Interviewer: A methionine stands out among the small alanines on one helix of our target, a bacterial Thoeris anti-defense 2-like domain-containing protein.

The target sequence is: MDFGMALAALKAGAMVARAGWNGKGMFLFLVPGSRFRVNRAPLLGIYDEGTEIEYHAHIDMKTAQGYVVPWLASQADLLAEDWILSTPQTADPS

The starting 64-residue minibinder is: SRQEALSGLAEVVKEEIKKALRRGNKRRAKYLQRVLKNVYKEIDPEADAEALVKRFVEDFLAQN

Predicted complex (target, then binder):
């Protein structure tokens, strides 16, 4: 898949990866936007308690090390054509 | 075109659903059916996407 199709898959709730990431356990997923009331640091230190905050949708990456980080798209990623649907590879799928 | 891209995506997802069903991986099949439903909604917001997905799964199971 090209990135246009990979982005459509992300919006449809799929996980996607580059084929070149294979064996590393890396994938992208879309995090839907949310609204919540401020009740703890660090936002409590910035906004008054109970302030309603809207977090916008964004794309995160599960890294090879097991972290979840915001994804920064590179030119190489955007122009890549080796995007695939990511599938769980554990013995106990979740 | 956008429609060609969405139709291609639907076909990729359908093939993954068939694989999951053949292997008895019910969790993965359910996840992928939700994805296919969302793709169908993007193709035609007026369509009954859930019915389309159910029909696809039923047709596949009836043949196998």

How does the binder meet that helix?

Designer: Every structure and outcome here is a computed prediction, and none comes from a binding assay. Leu9, on the binder's first helix, rests against that methionine, target Met5, along with Ala8 and Ala9. Binder Glu16 reaches target Leu85. From the binder's second helix, Arg28 meets target Thr87, Tyr31 and Val35 lie over target Ala14, and Tyr31 and Asn38 hydrogen-bond to the target backbone at Met15 and Ala12, respectively.

Interviewer: What does p.Leu9Gln do to the binder?

Designer: The mutant scores far below the start. Leucine covers target Met5, Ala8 and Ala9, whereas with glutamine the binder has no reliable placement. A polar amide probably finds few hydrogen-bond partners on that nonpolar patch. The start remains the incumbent, our best design so far.

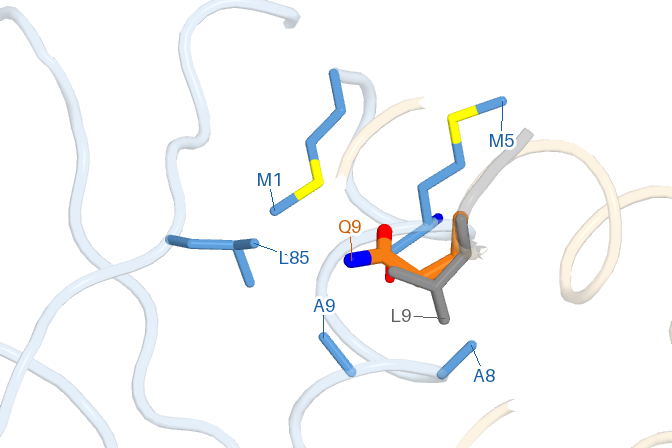
The p.Leu9Gln change, with the old side chain gray, the new one orange, and target residues including Met5, Ala8 and Ala9 blue. Here and below, any dashes link polar atoms that lie close in one sampled model; only those that persist from model to model count as bonds in the text.

Interviewer: And p.Asn25Glu/p.Glu42Met?

Designer: That comes out ahead and becomes the incumbent. Binder position 25, in a loop, has no stable contact before or after. On the second helix, Glu42 has none either, but Met42 lies against target Lys11 and Ala12. Added nonpolar contact plausibly explains the gain, though the two changes arrive together.

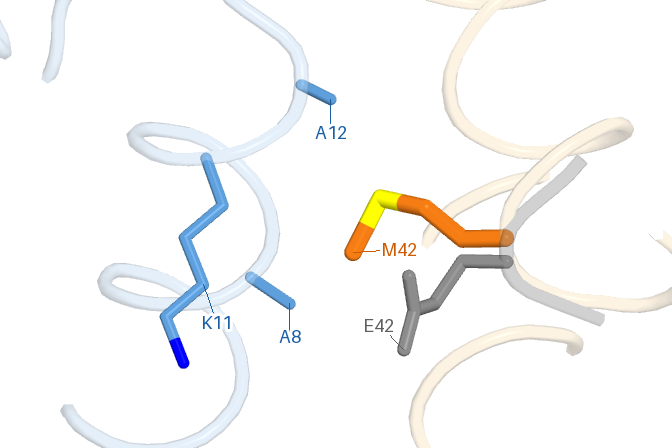
The p.Glu42Met change beside target Ala8, Lys11 and Ala12.

Interviewer: How does p.Leu9Trp fare?

Designer: It falls far behind the incumbent. Leucine's fit against target Met5, Ala8 and Ala9 gives way to an uncertain binding arrangement. Tryptophan is hydrophobic but much larger, which suggests that space here is limited.

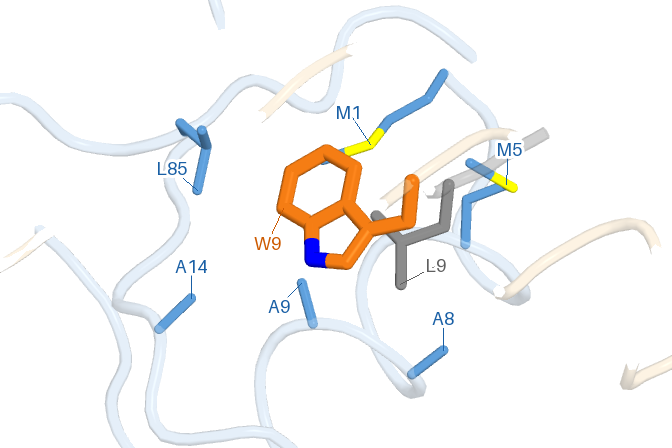
The p.Leu9Trp change near target Met5, Ala8, Ala9 and Leu85.

Interviewer: What about p.Met42Leu?

Designer: It scores below the incumbent. Methionine lies along target Lys11 and Ala12, while leucine only grazes Ala12. The shorter, branched side chain seems to lack the reach, so binder Met42 stays.

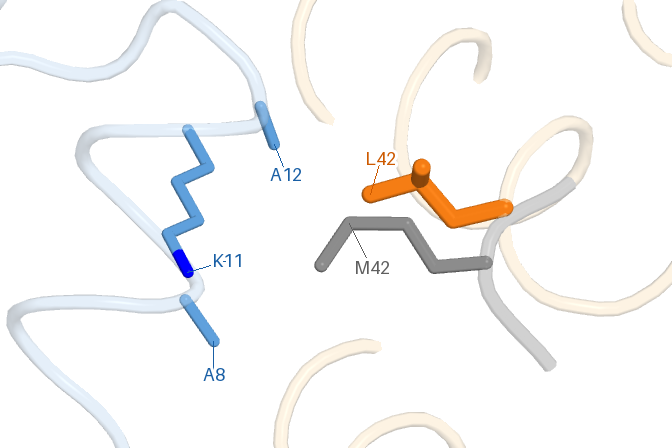
The p.Met42Leu change with target Ala8, Lys11 and Ala12.

Interviewer: Where does p.Glu16Tyr/p.Val35Leu land?

Designer: About level, and neither change is kept. Binder Glu16 only brushes target Leu85 in the incumbent; tyrosine presses against it and hydrogen-bonds to its backbone. Binder Leu35 keeps valine's contact with target Ala14 and adds Ala12 and Leu85. Other contacts appear too, but binder Tyr31 loses target Ala14 and its bond to the Met15 backbone. Gains and losses may cancel.

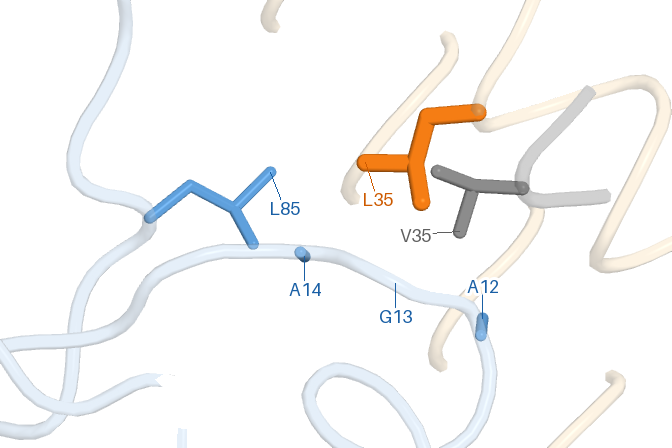
The p.Val35Leu change among target Ala12, Gly13, Ala14 and Leu85.

Interviewer: What happens with p.Gly8Trp, on the first helix?

Designer: It roughly ties, so glycine stays. Tryptophan turns a glancing contact with target Met5 into real packing, yet that extra coverage brings no predicted benefit. The contacts don't explain why.

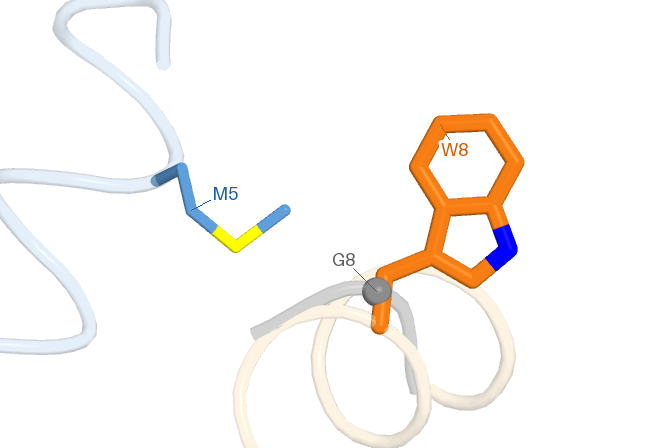
The p.Gly8Trp change next to target Met5.

Interviewer: And p.Leu9Phe?

Designer: This mutant scores far below the incumbent. Where leucine sits on target Met5, Ala8 and Ala9, phenylalanine yields no trustworthy model of the complex. As with tryptophan, a rigid aromatic ring probably fits poorly between the helices.

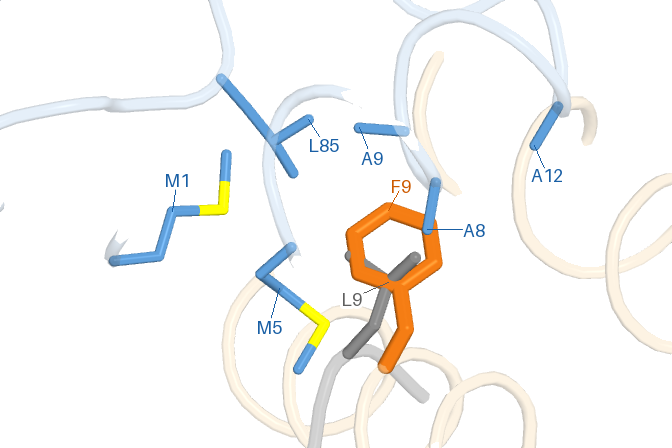
The p.Leu9Phe change facing target Met5, Ala8, Ala9 and Ala12.

Interviewer: How does p.Leu9Val/p.Leu32Ala compare?

Designer: It comes out about even and is not carried forward. Binder Val9 holds target Met5 and Ala9 but lets go of Ala8. On the second helix, Ala32 loses leucine's faint contact with target Leu85. Meanwhile binder Val12 gains target Met1, and binder Tyr31 gains target Thr87. A smaller branched hydrocarbon seems tolerable at position 9, at least in this pairing.

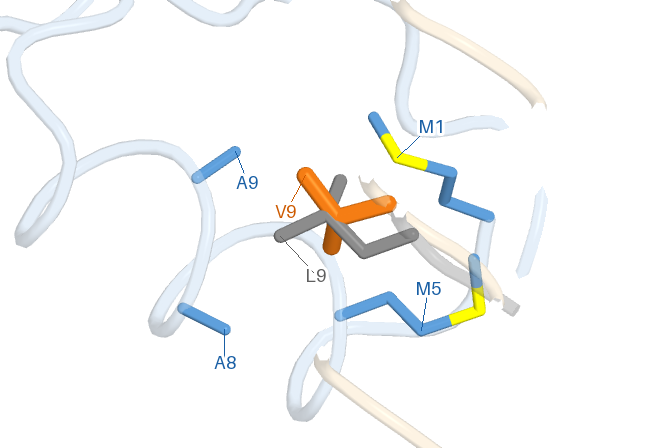
The p.Leu9Val change with target Met1, Met5, Ala8 and Ala9.

Interviewer: What about p.Glu25Asp?

Designer: The prediction is essentially unchanged, and Glu25 stays. Neither acidic side chain holds the target steadily from this loop, which may be why shortening it matters little. Binder Tyr31 picks up target Thr87 without evident benefit.

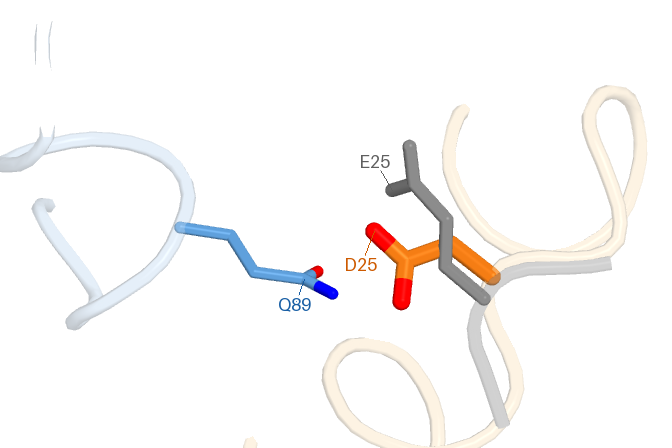
The p.Glu25Asp change shown with target Gln89.

Interviewer: Where does p.Leu9Met come out?

Designer: Behind the incumbent. Methionine retains target Met5 and Ala9 but loses Ala8. Valine loses it too, so that alone is an unlikely explanation. Here binder Tyr31 also shifts its packing from target Ala14 and Met15 to Gly13, and binder Arg28 loses its hydrogen bond to target Thr87. The longer side chain may seat the whole binder differently.

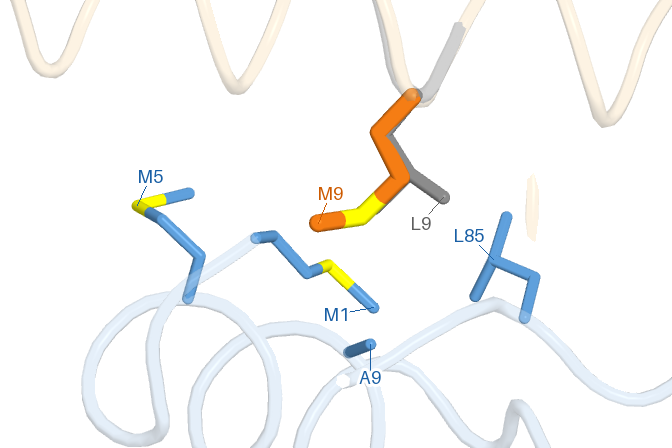
The p.Leu9Met change near target Met1, Met5, Ala9 and Leu85, with the old binder superimposed on the new pose.

Interviewer: And p.Met42Phe?

Designer: It scores on a par with the incumbent, which keeps methionine. Both side chains cover target Lys11 and Ala12. Given leucine's result, this position appears to need nonpolar reach more than one particular shape.

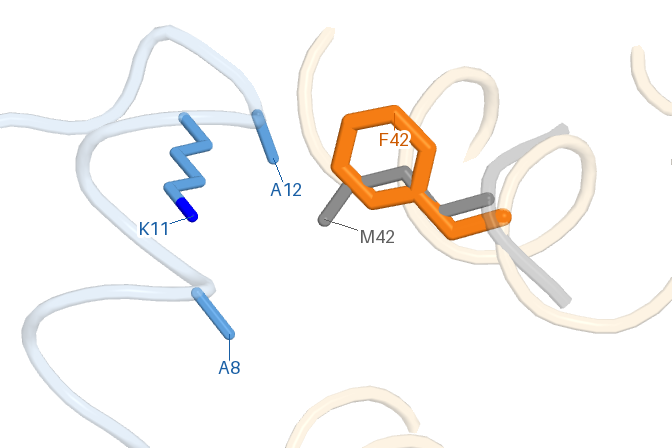
The p.Met42Phe change beside target Ala8, Lys11 and Ala12.

Interviewer: What does p.Tyr31Ile do, on the second helix?

Designer: It scores above the incumbent and replaces it. Tyrosine lies on target Ala14 and Met15, hydrogen-bonding to the backbone of Met15 and Ser86. Isoleucine gives those up and leans on target Thr87. Binder Arg27 gains a hydrogen bond to target Thr90, and binder Arg28 moves its bond with Thr87 onto that residue's backbone. The compact side chain may let this target loop settle more comfortably.

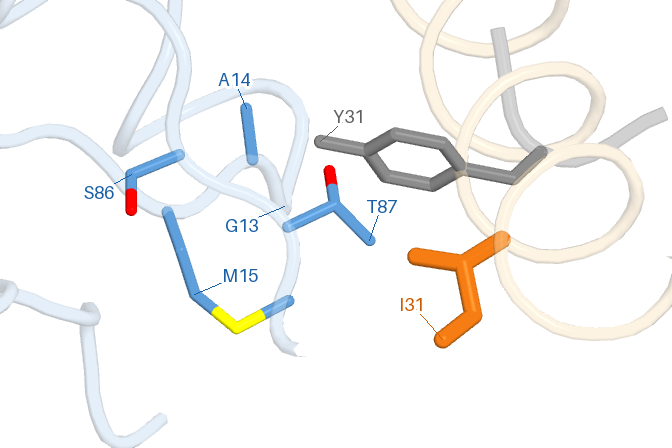
The p.Tyr31Ile change among target Ala14, Met15, Ser86 and Thr87.

Interviewer: How does p.Glu25Pro fare?

Designer: It comes out behind. In the current incumbent, binder Glu25 touches target Gln89, and proline does not. Binder Ile31 also loses target Thr87, while binder Arg28's hydrogen bond to Thr87 leaves the backbone. Proline's restricted geometry may reshape the binder loop and disturb the neighbouring helix.

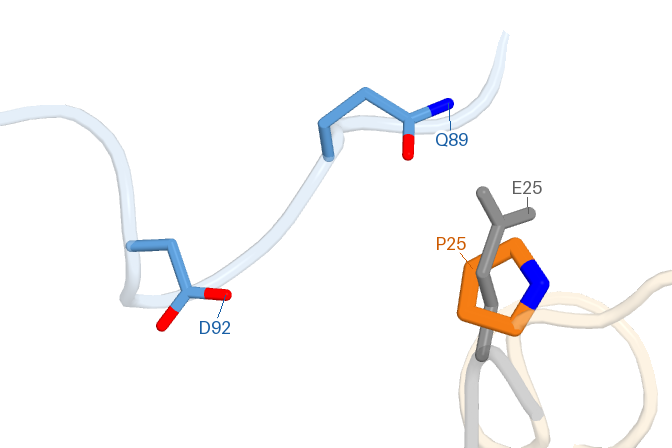
The p.Glu25Pro change with target Gln89 and Asp92.

Interviewer: What about p.Ala5Thr, on the binder's first helix?

Designer: The prediction puts it ahead, making it the incumbent. Alanine hardly reaches target Met5, whereas threonine sits against it. That modest extra bulk probably fills a gap, and the gain comes despite binder Arg27 losing its bond to target Thr90.

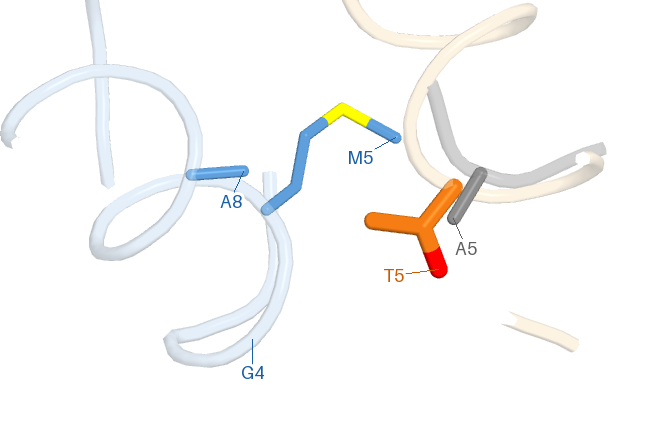
The p.Ala5Thr change facing target Gly4, Met5 and Ala8.

Interviewer: And p.Ile31Tyr/p.Leu52Met?

Designer: About level, so the incumbent stands. Binder Tyr31 trades target Thr87 for Ala14, Pro88 and a hydrogen bond to the Met15 backbone, while binder Val13 loses target Leu85. Position 52, on the binder's third helix, makes no lasting contact either way. Isoleucine's earlier advantage doesn't show here. Binder Thr5 or Met52 might matter, but the contacts don't settle it.

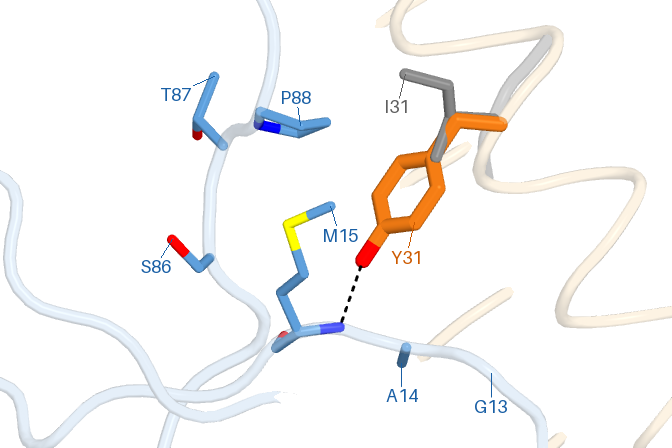
The p.Ile31Tyr change near target Ala14, Met15, Thr87 and Pro88.

Interviewer: What happens with p.Arg27Lys/p.Leu32Glu?

Designer: It scores far below the incumbent, with no dependable docking. Beforehand, binder Arg27 has no stable partner and binder Leu32 skims target Leu85 and Thr87. Lysine preserves the positive charge, and alanine at 32 is tolerated in an earlier pair, so I suspect the new negative charge in nonpolar surroundings. Neither change is tested alone, however.

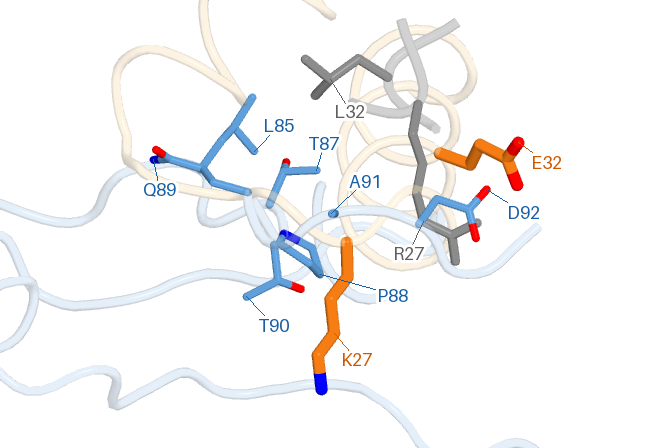
The p.Arg27Lys/p.Leu32Glu mutant superimposed on the earlier design's pose, near target Leu85, Thr87, Gln89 and Thr90.

Interviewer: Which design is best overall?

Designer: The one carrying p.Ala5Thr/p.Asn25Glu/p.Tyr31Ile/p.Glu42Met. It scores far above the start, and its interface is predicted with confidence.

Its sequence is: SRQETLSGLAEVVKEEIKKALRRGEKRRAKILQRVLKNVYKMIDPEADAEALVKRFVEDFLAQN

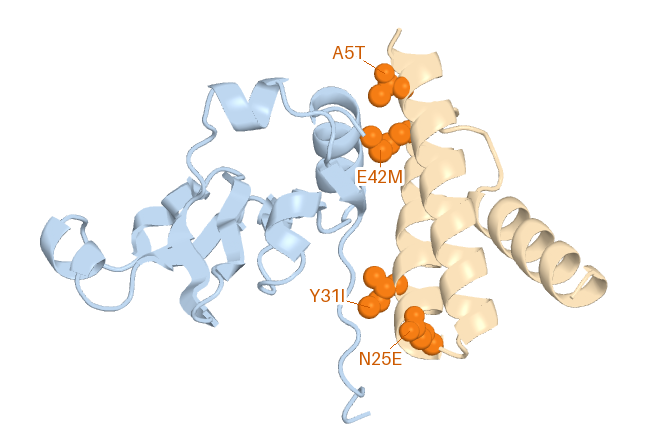
The whole final complex, with the target pale blue, the binder pale orange, and side chains that differ from the start as orange spheres.

Interviewer: So what does this target want from a binder?

Designer: The predictions favor a largely nonpolar face with carefully sized side chains. On the binder's first helix, that means leucine at 9 against target Met5, Ala8 and Ala9, with threonine at 5 also on Met5. Binder Val12, Val13 and Glu16 gather around target Leu85.

On the second helix, they favor methionine or phenylalanine at 42, long enough to reach target Ala12. Binder Asn38 bonds to that alanine's backbone, and binder Val35 covers target Ala14. Binder Arg28 and Ile31 meet the target loop at Thr87, although isoleucine's edge over tyrosine may depend on context.

They disfavor glutamine or aromatic rings at binder position 9 and, less severely, methionine there. Leucine at 42 and proline at 25 are also best avoided, as, more tentatively, is a negative charge at 32.